The target was the sulfur carrier subunit of molybdopterin synthase from Gammaproteobacteria, a small protein involved in making the molybdenum cofactor. The binder was a nanobody of 116 residues, numbered sequentially along its chain rather than by an antibody scheme.

Target sequence: MHQTIEITVHYFAKLRDLTNKEKESIEIAIESTPKDIYKQLNEMYGLPDNPNLKIAINDSFASWESELQDKDKLVFIPPVTGG

Starting nanobody: QVQLVESGGGLVQPRGSLRLSCAASGFNEYILKMSWYRQAPGKEREMVSTIGGFFGSTNYSDSVKGRFTISRDNAKNTVYLHMNSLKPEDTAVYYCNAEFESGSPWGQGTQVTVSS

Predicted structure:
């Protein structure tokens, strides 16, 4: 029975600092989006409310509303400032 | 200035092997993807292989699948193309491309010549 999927979230730059993690696996509901995931992570770690982040799923740019699939790799890409 | 420097090209016999390298420097952005393209005389530049910047996902054109392998060394910001079972049809100038949010610069190319 599949009620959930498992994805891996990768943290770069300030998000790595805020979570104190490079990555983590998260079990989420089927049909979840990066927007849903970021909301959950914000509750967990106190992330920025409206960041200028971009999204990549499996090394391809994606939208905040993209539907995630089992085993997807998700990264929130913060803007780079000086390195 | 972003610089992409290809190396490793040369003359090789059919069924031979070569390893191309592309070293990236001079950037202040995440590398989203690195790719090898090639262009034979009188033809359009075509994709050969790509590797993702975050997770290392690889893709290959049908013409090289099973014979070429792309890999990268994160510490050196360098991507490699391991070319095996080379054919005369692989003769081309091979170009490195790196995709950034701000643009997708190209290297100057390295010549690979496969002759009998």
């Amino acid at each position: 029975m599949h009620q959930t999927i498992e994805i891996t979230v990768h943290y770069f730059a300030k998000l790595r600092d805020l979570t104190n993690k490079e990555k983590e696996s998260i079990e989420i509901a089927i049909e979840s989006t990066p927007k849903d995931i970021y909301k959950q992570l914000n509750e967990m770690y106190g992330l920025p409310d409206n960041p200028n982040l971009k999204i990549a799923i499996n090394d391809s740019f994606a939208s905040w509303e993209s539907e995630l699939q089992d085993k997807d790799k998700l990264v929130f890409i913060p803007p780079v400032t000086g390195g | 200035q972003v610089q992409l420097v290809e190396s490793g090209g040369g003359l090789v016999q059919p069924r031979g092997s070569l390893r191309l390298s592309c070293a990236a420097s001079g950037f202040n952005e995440y590398i989203l993807k690195m790719s090898w393209y090639r262009q034979a005389p009188g033809k359009e530049r075509e994709m050969v292989s790509t590797i993702g910047g975050f997770f290392g996902s690889t893709n290959y054109s049908d013409s090289v699948k099973g014979r070429f392998t792309i890999s990268r060394d994160n510490a050196k910001n360098t991507v490699y193309l391991h070319m095996n079972s080379l054919k005369p049809e692989d003769t081309a100038v091979y170009y490195c491309n790196a995709e950034f949010e701000s643009g997708s610069p190209w290297g100057q190319g390295t010549q690979v010549t496969v002759s009998s």

The site on the target combined strand residues H10, K54, A56, I57, K73, L74, V75 and I77 with loop residues F12, N58 to F61, and P78 to V80. All structures and outcomes here were computed from predicted interfaces, and none was measured.

## Candidate 1

Two edits were made in CDR1: Y to P at position 30 and L to F at position 32. The starting design could not be placed reliably on the target, so neither old residue had known contacts. Relative to the start, the pair made the nanobody a poorer predicted binder. Its placement remained uncertain, and the effects of the two edits could not be separated.

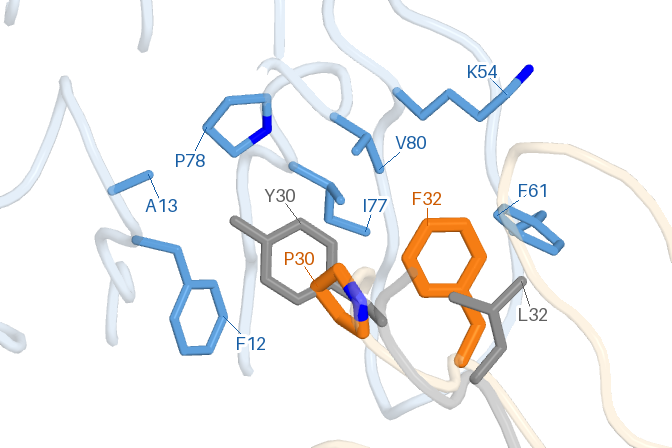
Y to P at position 30 and L to F at position 32 near target F12, F61, I77 and V80, with old side chains gray, new ones orange and target residues blue. Throughout, dashed lines are the polar contacts of just the one model drawn; the discussion ignores those that don't recur across predictions.

## Candidate 2

Position 30 of the starting design, still without assignable contacts, was changed on its own from Y to L. The model estimated that this diminished binding. Leucine kept hydrophobic character while giving up the ring and hydroxyl, but no dependable complex emerged to show whether that mattered.

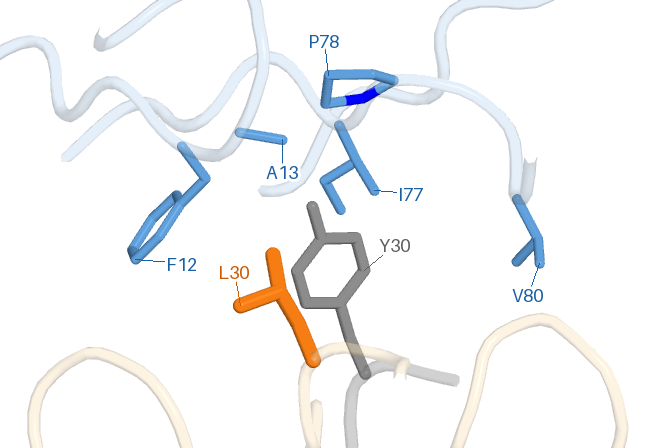
Y to L at position 30, with target F12, I77, P78 and V80.

## Candidate 3

The edit was F to I at position 54 in CDR2, where the phenylalanine had no established partners. According to the structural model, it decreased binding to the target. The branched side chain could not be located against the target either, so contacts offered no explanation.

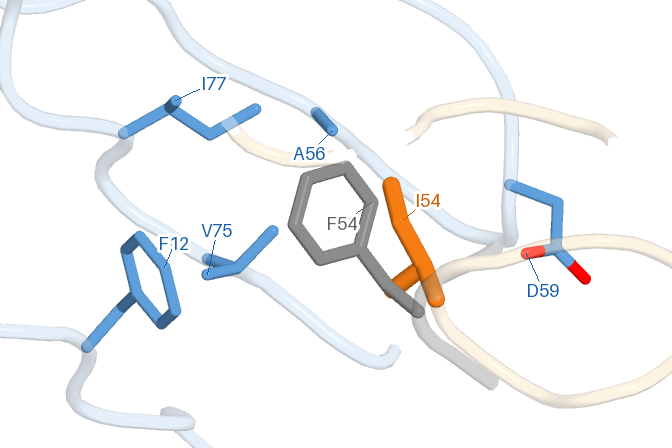
F to I at position 54, with target F12, V75 and I77.

## Candidate 4

This candidate combined G to V at position 56 in CDR2 with E to G at position 101 in CDR3. What either old residue touched was unknown. Once the edits were made, the predicted interaction was undermined. The binding mode stayed unresolved, and the loss could have come from either edit or both.

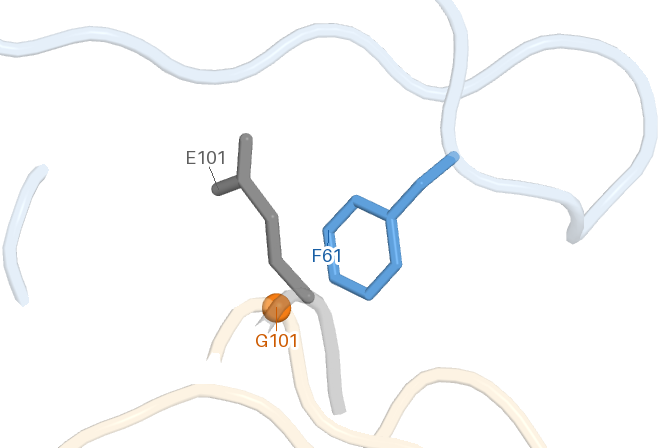
E to G at position 101 beside target F61, with the old binder laid onto the new pose.

## Candidate 5

The edit was F to Y at position 54, adding a hydroxyl to a ring whose surroundings were undetermined. The predicted outcome for binding was a decline. The model again failed to settle on a placement, leaving the cause open.

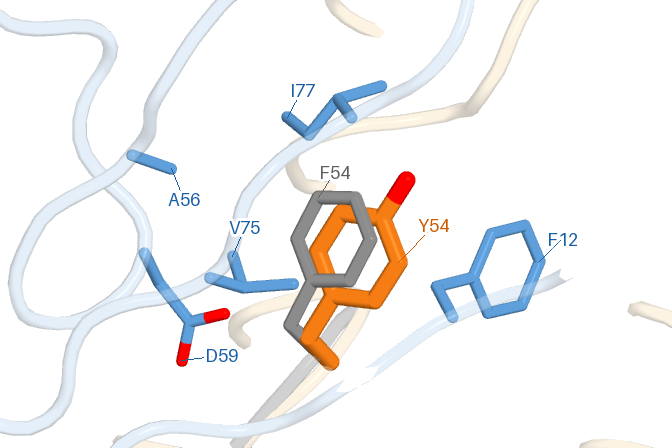
F to Y at position 54, with target F12, D59, V75 and I77.

## Candidate 6

The edit was Y to M at position 30, exchanging a ring with no defined contacts for a flexible chain. Compared with the start, this gave a poorer predicted binder. Methionine can adapt to many nonpolar surfaces, but like leucine it produced no trustworthy pose.

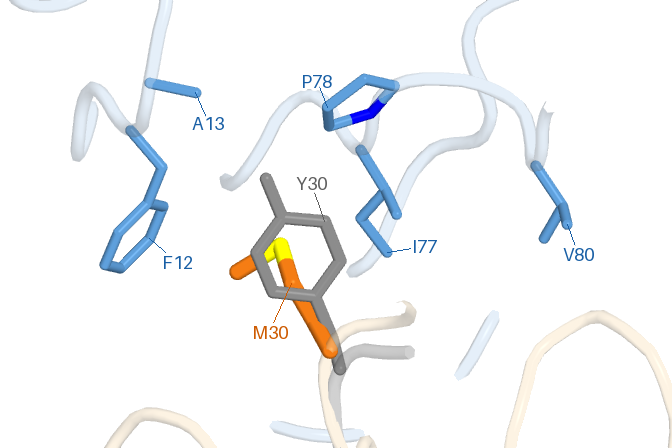
Y to M at position 30, with target F12, I77, P78 and V80.

## Candidate 7

The edits were N to T at position 28 in CDR1 and E to D at position 99 in CDR3, neither at a residue with known partners. The model estimated that together they diminished binding. There was still no reliable interface to interpret, and the starting sequence remained the best design so far.

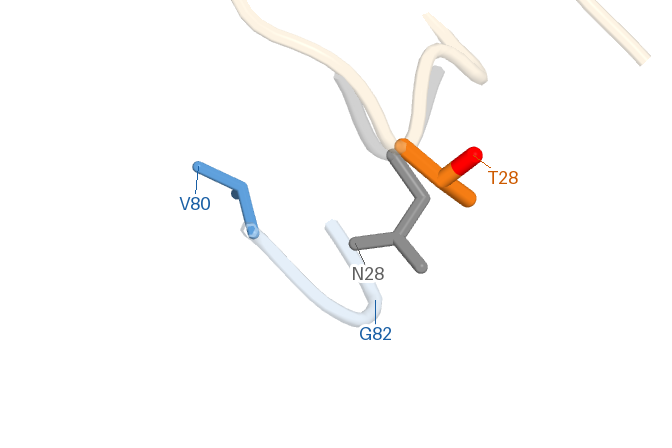
N to T at position 28 near target V80 and G82, with the old binder laid onto the new pose.

## Candidate 8

The edit was G to Y at position 53 in CDR2, where the glycine had no identifiable contacts. According to the structural model, it increased binding to the target. The nanobody now took up a credible pose, with Y53 resting against target F12. Contact between the rings may have helped, as may the loss of glycine's backbone flexibility. The edit was carried forward.

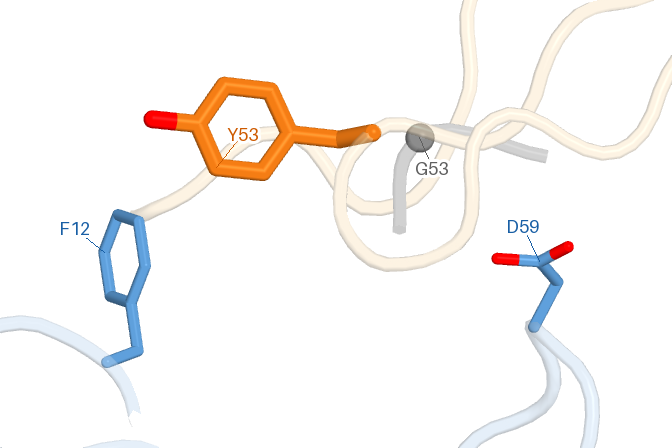
G to Y at position 53, with target F12 and D59.

## Candidate 9

The edit was N to S at position 28. The asparagine had only grazed V80, G82 and G83 at the target's C-terminal end. With serine in place, the predicted interaction was about the same as in the best design so far. S28 kept just a light touch on V80, suggesting that these peripheral contacts contributed little. N28 was retained.

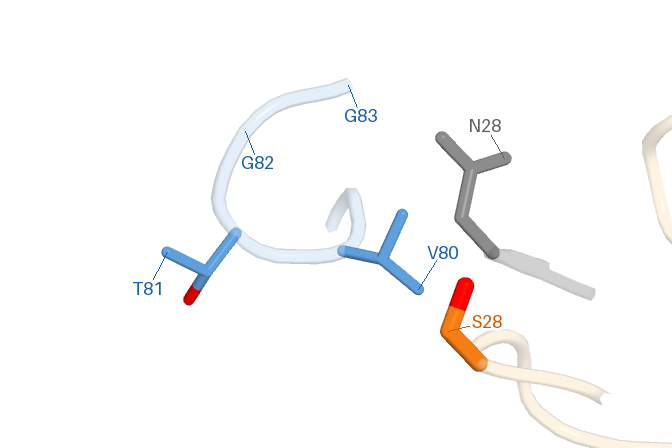
N to S at position 28, with target V80 to G83.

## Candidate 10

The edit was Y to L at position 53, whose ring had been lying against target F12. The predicted outcome for binding was essentially no change. L53 did not keep the F12 contact and merely brushed target D59. Ring contact therefore seemed dispensable, and the earlier gain may have come mostly from replacing glycine with a residue that restrained the loop. Y53 stayed.

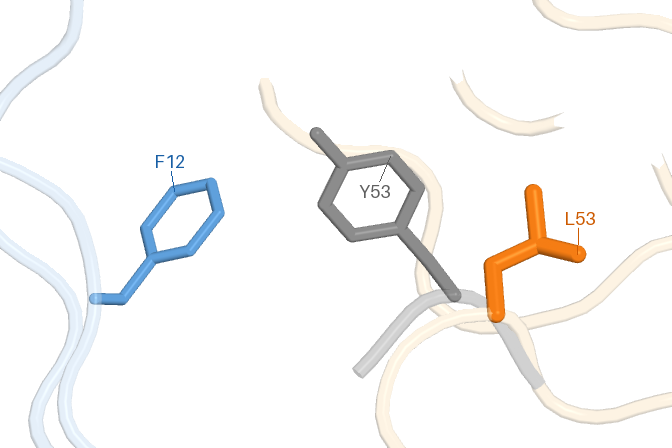
Y to L at position 53, with target F12.

## Candidate 11

The edit was L to D at position 32 in CDR1. The leucine had been nestled against target D59, S60 and F61. Relative to the best design so far, aspartate made the nanobody a far poorer predicted binder, and the model could no longer place it with confidence. A likely reason was that the edit removed nonpolar contact with F61 while bringing a negative charge close to D59. L32 was kept.

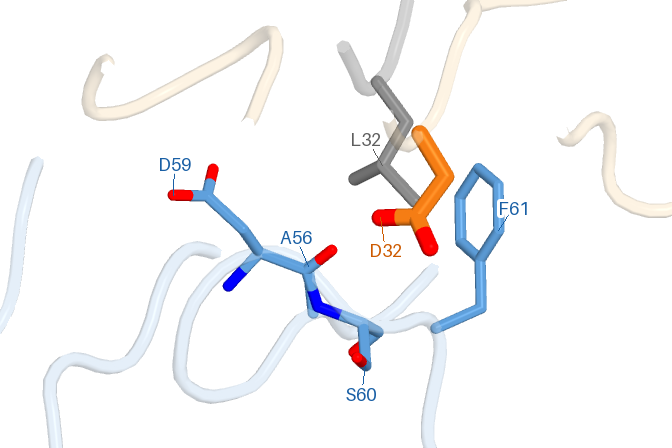
L to D at position 32, with target A56, D59, S60 and F61.

## Candidate 12

The edits were I to P at position 31 in CDR1 and E to M at position 99 in CDR3. Neither old residue had touched the target consistently. The model estimated that the pair boosted binding. The new residues made no lasting contact either, and binder E101 lost its contact with target K54, so the contacts did not explain the gain. Proline may have stiffened CDR1, or methionine may have improved packing within the nanobody, but neither was tested alone. Both were carried forward.

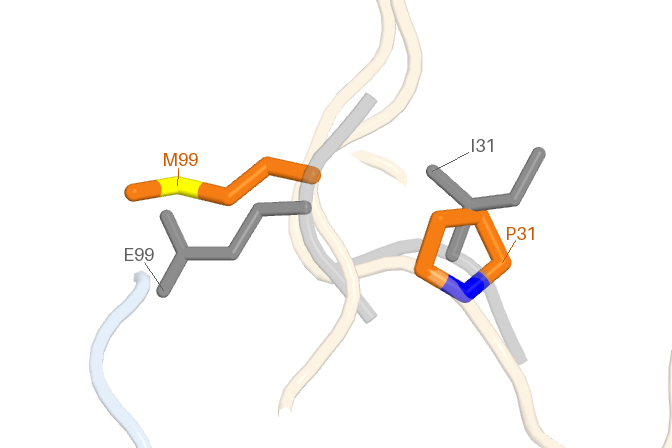
I to P at position 31 and E to M at position 99, with no target residue close enough to be drawn.

## Candidate 13

The edit was L to V at position 32, where leucine still sat against target D59, S60 and F61. According to the structural model, it greatly increased binding. V32 met the same target residues, and binder E101 regained its contact with target K54. Valine remained nonpolar, unlike aspartate, and its shorter side chain may have let the nanobody seat more snugly. This became the best design so far.

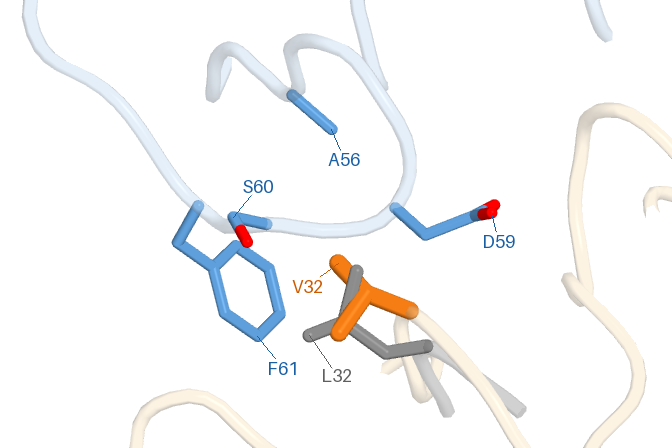
L to V at position 32, with target A56, D59, S60 and F61.

## Candidate 14

The edit was F to Y at position 55 in CDR2. The phenylalanine had been surrounded by target H10, N58, D59, K73, L74 and V75. Once the hydroxyl was added, the predicted interaction was severely undermined.

Y55 hydrogen-bonded to the target backbone at T8, H10 and L74 and lay against those residues and K73, but it lost N58, D59 and V75. Elsewhere, binder Y30 reached target P78, the backbone of binder F54 hydrogen-bonded to target H10, and binder S57 did so to target K73. The hydroxyl apparently drew the ring out of its seat, and the new bonds did not repay the lost fit. F55 was retained.

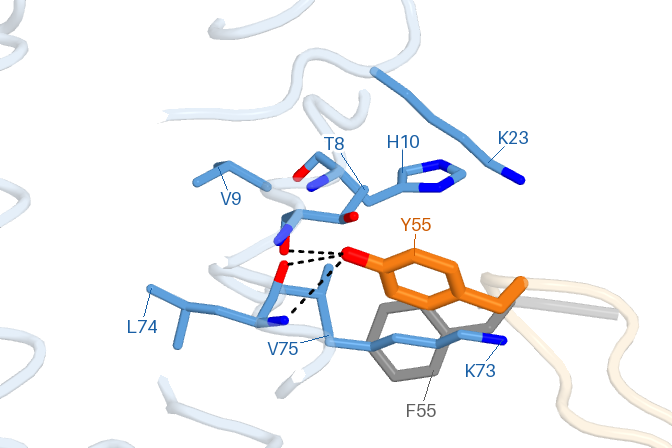
F to Y at position 55, with target T8, H10, K73, L74 and V75.

## Candidate 15

The edit was F to L at position 54, where the ring had covered target F12, V75 and I77. The predicted outcome for binding was a steep decline, and the pose became unreliable. Leucine probably could not span this hydrophobic patch as the flat ring had. Isoleucine and tyrosine had also fared worse in the starting design, consistent with a preference for an aromatic ring without a polar tip. F54 stayed.

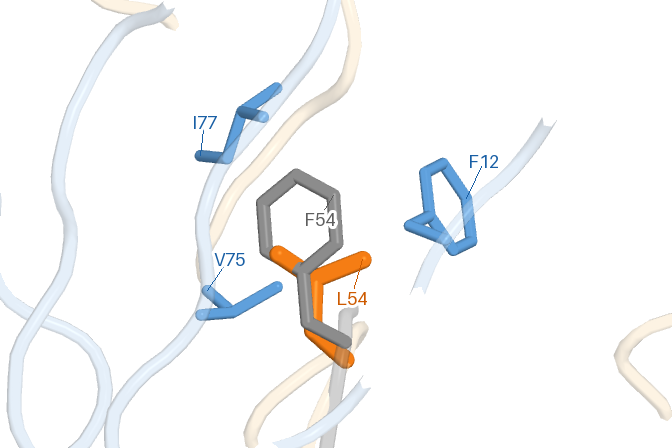
F to L at position 54, with target F12, V75 and I77.

## Candidate 16

The edits were Y to A at position 30 in CDR1 and F to L at position 100 in CDR3. Y30 had leaned on target F12, I77 and V80, while F100 had only skimmed target F61. Relative to the best design so far, the pair gave a far poorer predicted binder with no dependable placement. Losing the broad contact of Y30 was a plausible cause, in keeping with the earlier replacements there, but a contribution from position 100 could not be excluded. Neither edit was kept.

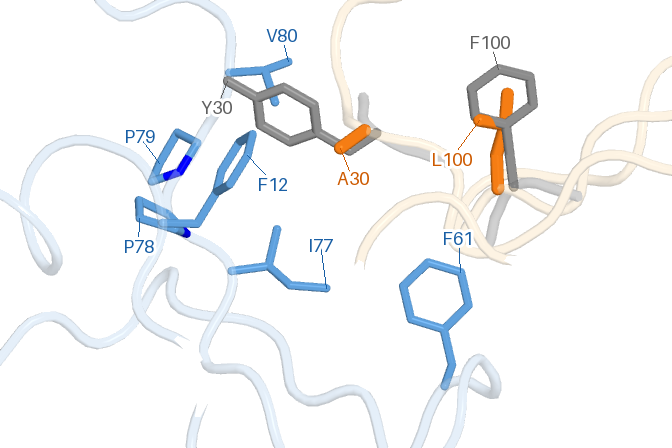
Y to A at position 30 and F to L at position 100, with target F12, F61, I77 and V80.

## The final design and the target's preferences

Candidate 13 was the best overall. It carried I to P at position 31, L to V at position 32, G to Y at position 53 and E to M at position 99. It was predicted to bind far better than the start, with moderate confidence in its interface.

Final nanobody: QVQLVESGGGLVQPRGSLRLSCAASGFNEYPVKMSWYRQAPGKEREMVSTIGYFFGSTNYSDSVKGRFTISRDNAKNTVYLHMNSLKPEDTAVYYCNAMFESGSPWGQGTQVTVSS

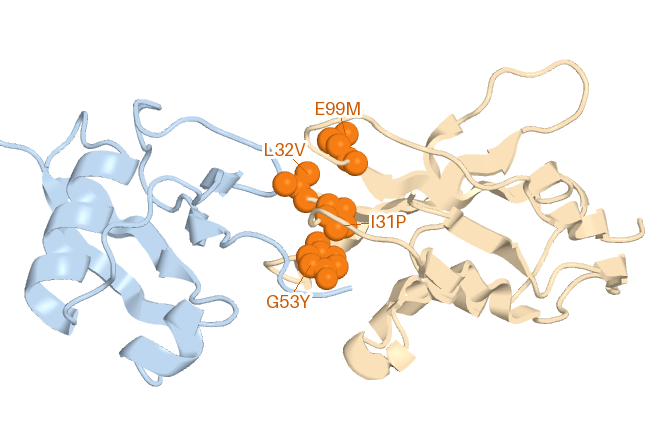
The whole final complex, with the target pale blue, the binder pale orange and side chains that differ from the start as orange spheres.

The predictions favored an interface carried by binder positions 30, 32, 54, 55 and 101. Y30 and F54 shared the target's hydrophobic surface around F12 and I77, with Y30 extending to V80 and F54 to V75. F55 fitted among target H10, N58, D59 and K73 to V75. Position 32 suited a small, branched, nonpolar side chain against target D59 to F61. E101 lay against target K54 and F61 and formed a salt bridge with K54, suggesting an acidic residue there, although it was never edited alone.

Outside these main contacts, the predictions favored tyrosine or leucine over glycine at position 53, and P31 with M99 as a pair, while position 28 tolerated serine. They argued against a negative charge at position 32, nonaromatic replacements at positions 30 and 54, and a hydroxyl on the ring at position 54 or 55, even where, as at 55, it added hydrogen bonds.